The surface this binder covers, on a thioesterase from Acetobacteraceae, is mostly β-sheet: an exposed edge strand, and beside it a face where hydrophobic side chains lie among charged ones. The binder, an 89-residue minibinder, lays a strand along the edge and two helices across the face. Every structure and outcome here is computed, not measured.

Target: MTREVDIDRARAAFDRAAAGRQEQFGNFFLARFLGLQITYPGDACEVAFDAEDFLLNPQGTLHGGVLATALDIAMGHLIHNQAGAGTTLEMKVQFLAAIHTGRVICRGEALRRGGTCFLRAEARDDAGLLIAYATSTWKLLKTAERAAKP

Starting binder: GEYPNSLVNVTDEDGERVTVEVVHDIDYEEFAEDIEEYAEEVKEDGPEDPEALQELIEHLEDIMDRLDFSEEQREIVEEVIEVFREALQ

## Step 1: Positions 26, 31, 63 and 67

Weaker or stronger: the binder with I to L at position 26, F to N at 31, I to T at 63 and L to F at 67?

Prediction: Much weaker.

In the starting design, binder I26 rests on target L89, binder F31 on target T116 and F118, and binder I63 on target E90, which binder L67 grazes. The variant cannot be placed reliably, so its contacts are unknown. Polar residues at 31 and 63 may sacrifice hydrophobic packing, but no single mutation can be blamed.

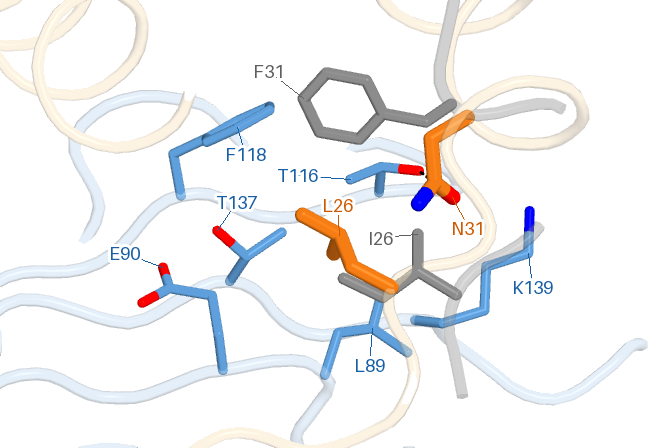
Positions 31 (F to N) and 26 (I to L) near target L89, T116 and F118, with old side chains gray, new ones orange and target residues blue. Only one of the repeated predictions is pictured each time, with dashes for its possible hydrogen bonds; the text counts only contacts that most of the models share.

## Step 2: Positions 26 and 56

Do I to K at position 26 and L to A at 56 strengthen binding?

Prediction: No, binding gets much weaker.

Binder K26 gives up the contact with target L89, a poor partner for a charge. Binder A56 still reaches target F118, but binder F31 no longer does, and binder H59 loses its hydrogen bond to target E90. Either mutation could be responsible.

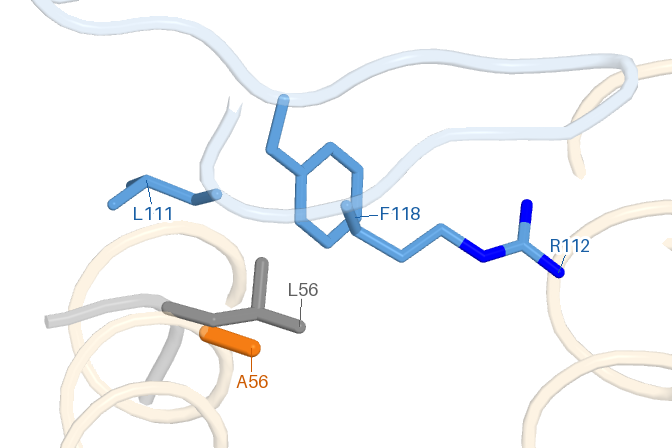
L to A at position 56, with target L111, R112 and F118.

## Step 3: Positions 30 and 31

With E to D at position 30 and F to L at 31, would the binder lose its grip?

Prediction: No, its grip would tighten.

Binder E30 forms salt bridges with target K139 and K142; D30 keeps only the K139 bridge. Binder L31 just brushes target T116 and F118, where the phenylalanine packed, along with L89 and T137. These lighter contacts do not explain the gain. Both mutations enter the working design.

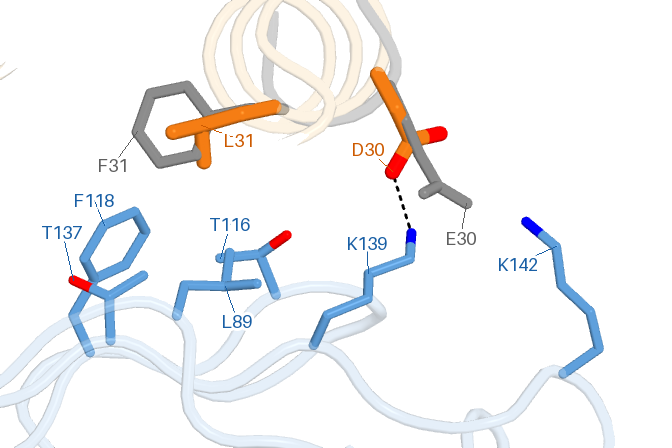
F to L at position 31 and E to D at 30, with target T116, F118, K139 and K142.

## Step 4: Positions 15, 22, 30 and 67

Is binding preserved with G to R at position 15, V to H at 22, D to E at 30 and L to K at 67?

Prediction: No, it is greatly reduced.

Binder V22 lies against target M91 and hydrogen-bonds to its backbone; H22 does neither. The binder moves, and its V18 and V20 unpair from target F95 and V93. Binder positions 30 and 67 keep their partners, and 15 still has none. The bulkier, polar histidine is the likeliest culprit, though it is not tested alone.

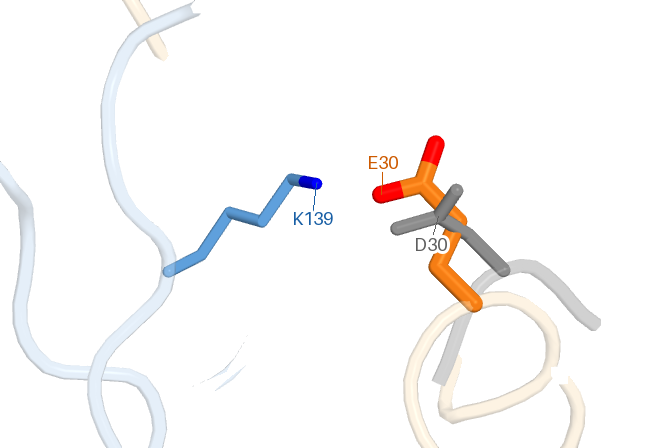
D to E at position 30, with target K139.

## Step 5: Positions 20 and 66

What do V to A at position 20 and R to E at 66 do to the interaction?

Prediction: They loosen it greatly.

Binder V20 pairs with the backbone of target V93 and leans on F95; alanine loses both contacts. Binder R66 forms a salt bridge with target E90, whereas E66 sets acid against acid. The binder repositions and its strand comes unpaired, which either mutation might cause.

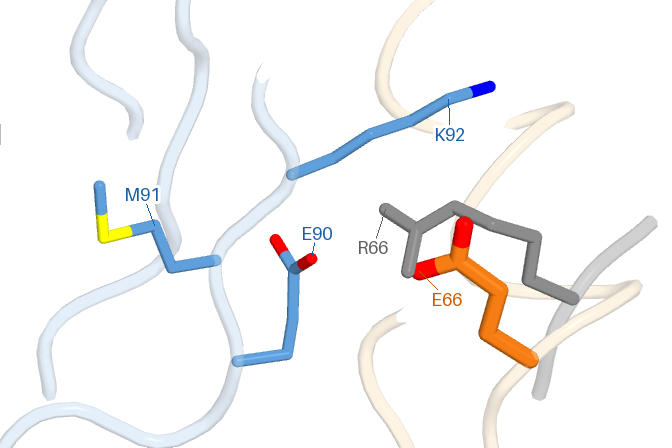
R to E at position 66, with target E90, M91 and K92.

## Step 6: Positions 38 and 41

Weaker or stronger: the binder with Y to H at position 38 and E to V at 41?

Prediction: Neither.

Binder Y38 lies against target R112. H38 keeps that contact, touches target F118, and hydrogen-bonds to R112 and the T116 backbone. Binder V41, however, cannot make the glutamate's salt bridge to R112. Gain and loss may cancel, and the working design is unchanged.

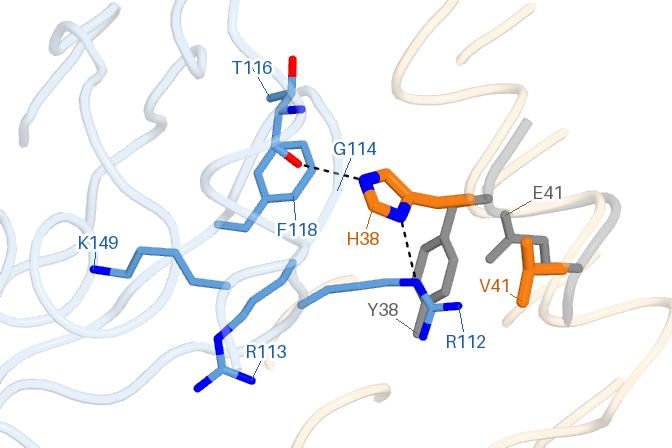
Y to H at position 38 and E to V at 41, with target R112, T116 and F118.

## Step 7: Position 63

Does I to L at position 63 strengthen binding?

Prediction: No, binding stays about the same.

Both binder side chains rest against target E90, and their similar size and hydrophobicity probably make them interchangeable. Binder V22 loses its packing against target M91 at no evident cost. Isoleucine stays.

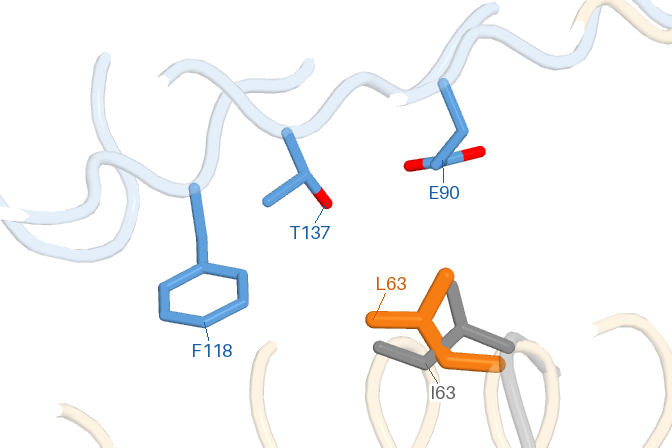
I to L at position 63, with target E90, F118 and T137.

## Step 8: Positions 20 and 66

With V to L at position 20 and R to T at 66, would the binder lose its grip?

Prediction: Yes, its grip would loosen sharply.

Binder L20 loses target V93 and F95, and binder T66, short and uncharged, loses target E90 and K92. Again the binder settles differently, its strand unpaired. Valine's β-branched shape may suit the strand better than leucine or alanine, but arginine is removed in both comparisons.

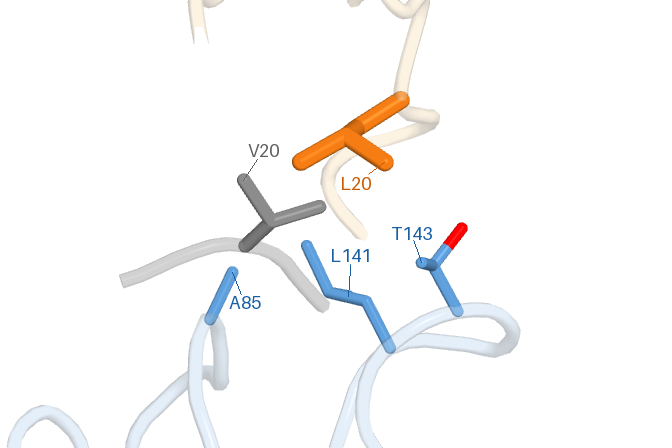
V to L at position 20, with the old binder overlaid on the new pose near target A85, L141 and T143.

## Step 9: Position 60

Is binding preserved with L to H at position 60?

Prediction: No, it is reduced.

Binder H60 touches target F118 just as the leucine does, and binder L56 even gains contact with target L111. The cost may lie in burying a polar ring at a hydrophobic site, since the contacts alone do not account for it.

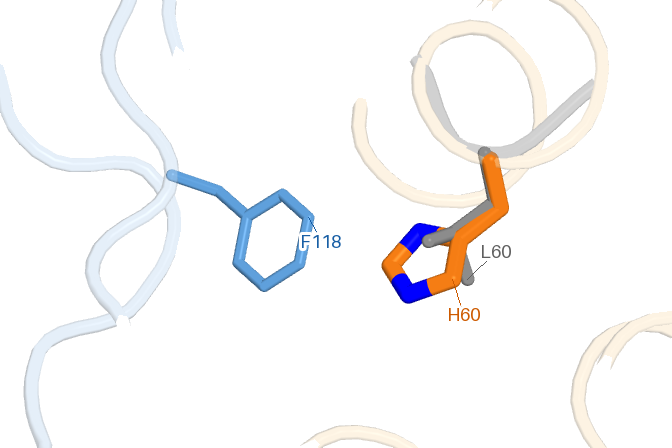
L to H at position 60, with target F118.

## Step 10: Position 41

What does E to R at position 41 do to the interaction?

Prediction: It loosens the interaction.

Binder E41 forms a salt bridge with target R112, while R41 finds no lasting partner, plausibly because like charges repel. Binder D34 and E55 gain hydrogen bonds, but binder V20 and V22 lose their packing against target F95 and M91.

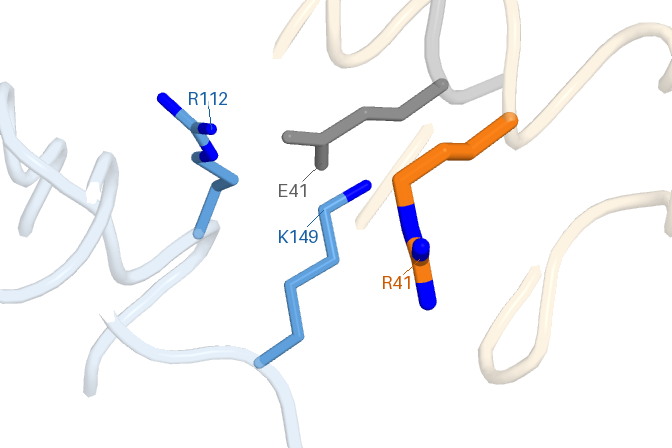
E to R at position 41, with target R112 and K149.

## Step 11: Positions 17, 30, 56 and 67

Weaker or stronger: the binder with R to A at position 17, D to E at 30, L to A at 56 and L to N at 67?

Prediction: Much weaker.

Contact fades between binder position 17 and target F95 and L96, and between binder position 67 and target E90. Binder E30 still bridges to target K139, and A56 still touches target F118. The binder shifts and, as in step 2, its H59 loses the hydrogen bond to E90. Alanine at 56 is common to both steps, suggesting that leucine's bulk helps seat this helix.

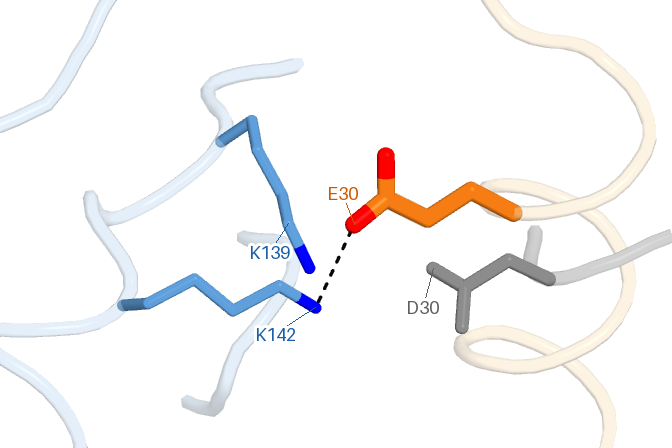
D to E at position 30, with target K139 and K142.

## Step 12: Positions 52 and 55

Do A to L at position 52 and E to Q at 55 strengthen binding?

Prediction: No, binding stays about the same.

Binder A52 sits against target L111, which the larger leucine only skims. Binder Q55 replaces the salt bridge to target R120 with a hydrogen bond and keeps its packing, so the charge seems dispensable. Neither mutation is kept.

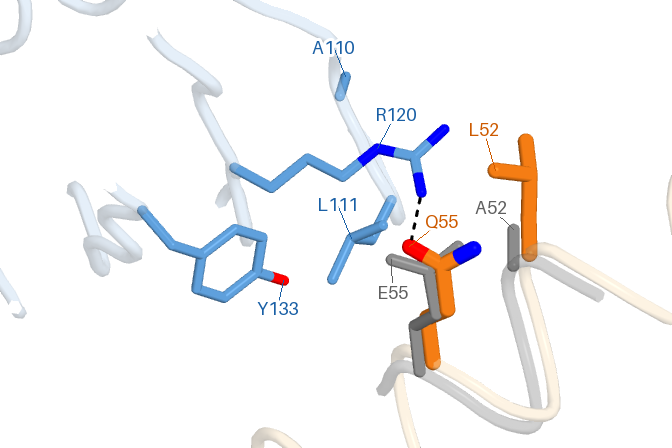
E to Q at position 55 and A to L at 52, with target L111 and R120.

## Step 13: Positions 13 and 66

With E to Q at position 13 and R to F at 66, would the binder lose its grip?

Prediction: Yes, its grip would loosen sharply.

Binder position 13 has no stable target contact either way. Binder F66 loses the arginine's salt bridge to target E90 and its packing against K92. The binder moves, and its V18 and V20 unpair although the strand itself is unmutated. This is the clearest hint that R66 holds the whole arrangement in place.

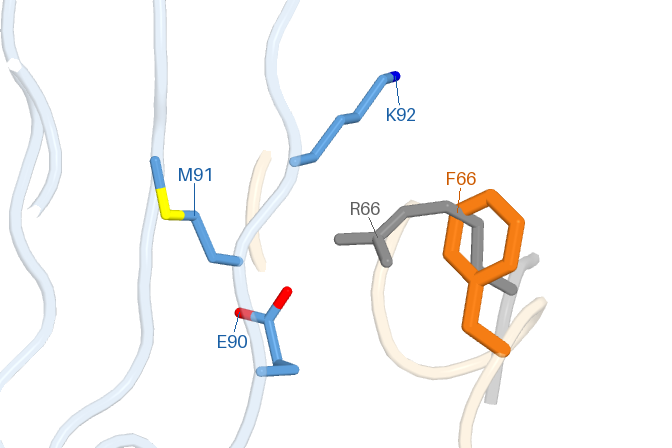
R to F at position 66, with target E90, M91 and K92.

## Step 14: Position 38

Is binding preserved with Y to D at position 38?

Prediction: Preserved and improved.

Binder D38 keeps the tyrosine's contact with target R112 and adds a salt bridge, a likely source of the gain. Nearby, binder D34 now touches target G115 and hydrogen-bonds to the T116 backbone, while binder E55 loses packing against target R120. D38 joins the working design.

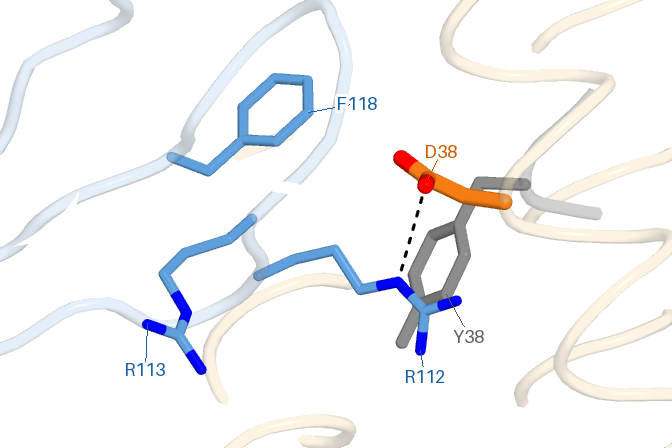
Y to D at position 38, with target R112, R113 and F118.

## Step 15: Position 51

What does E to R at position 51 do to the interaction?

Prediction: Nothing notable; the interaction holds.

Neither binder side chain makes a persistent contact with the target, which probably explains why reversing the charge matters so little. The working design keeps E51.

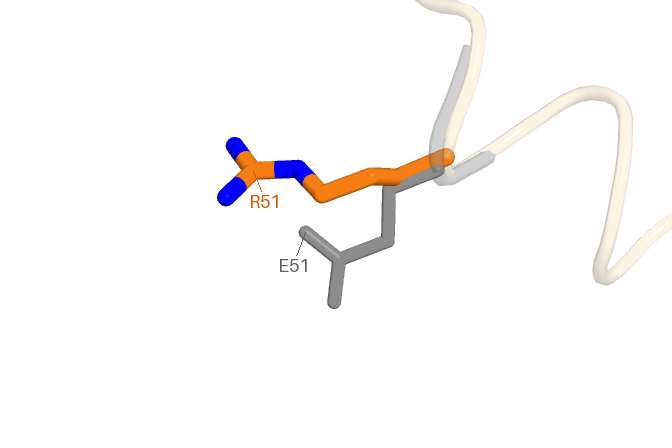
E to R at position 51, with no target residue near enough to draw.

## Step 16: Positions 18, 19, 24 and 51

Weaker or stronger: the binder with V to Q at position 18, T to S at 19, H to Q at 24 and E to R at 51?

Prediction: Stronger.

Binder Q18 and Q24 keep the backbone hydrogen bonds to target F95 and L89, though Q24 drops the histidine's contact with target T88. Binder S19 touches target Q94 where the threonine touched K92. Binder R51 lies near the like-charged target R120 and is neutral alone, so the gain probably comes from the other mutations, though the contacts do not show how. All four are kept.

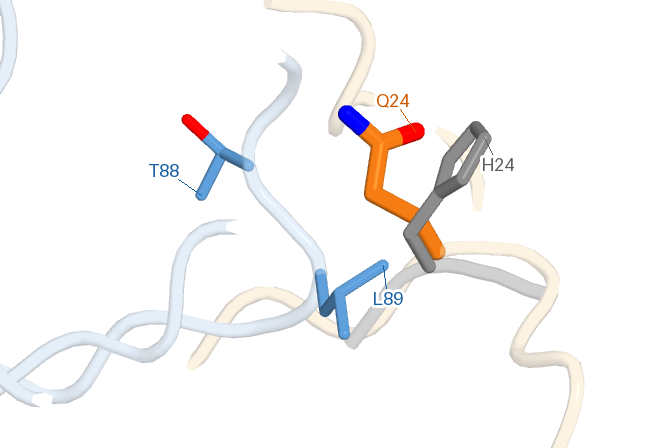
H to Q at position 24, with target T88 and L89.

## The resulting design

The best design combines the mutations of steps 3, 14 and 16. It is predicted to bind far better than the starting binder, through a confidently modelled interface.

Final binder: GEYPNSLVNVTDEDGERQSVEVVQDIDYEDLAEDIEEDAEEVKEDGPEDPRALQELIEHLEDIMDRLDFSEEQREIVEEVIEVFREALQ

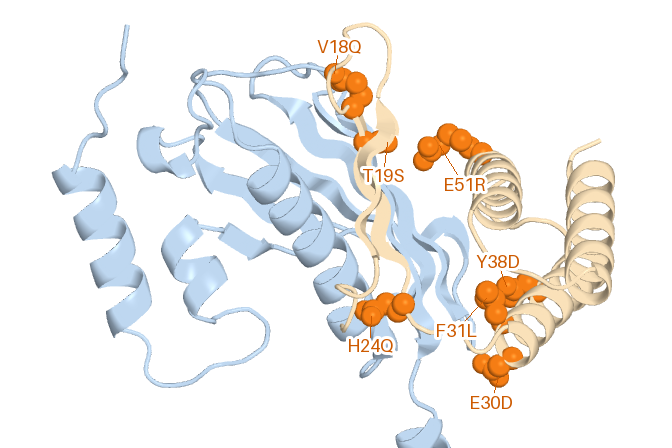
The final complex, target pale blue and binder pale orange, with side chains that differ from the start as orange spheres.

## What this target wants

The predictions favor a binder strand whose positions 18, 20, 22 and 24 pair with the backbone of target F95, V93, M91 and L89. Glutamine suits the ends, while every variant replacing valine at 20 or 22 fares badly, always alongside other mutations.

They favor hydrophobic binder residues over the sheet: I26 against target L89, L31 against T116, and I35, L56 and L60 around F118. Binder H59 hydrogen-bonds to target E90 and T137, and position 63 accepts isoleucine or leucine.

They also favor matched charges: binder D30 and D34 for target K139, binder D38 and E41 for target R112, and binder R66 for target E90. Binder positions 51, 52 and 55 appear more forgiving. The changes to avoid, on these predictions, are arginine at 41 and histidine at 60 and, on less direct evidence, replacing R66 or shrinking L56.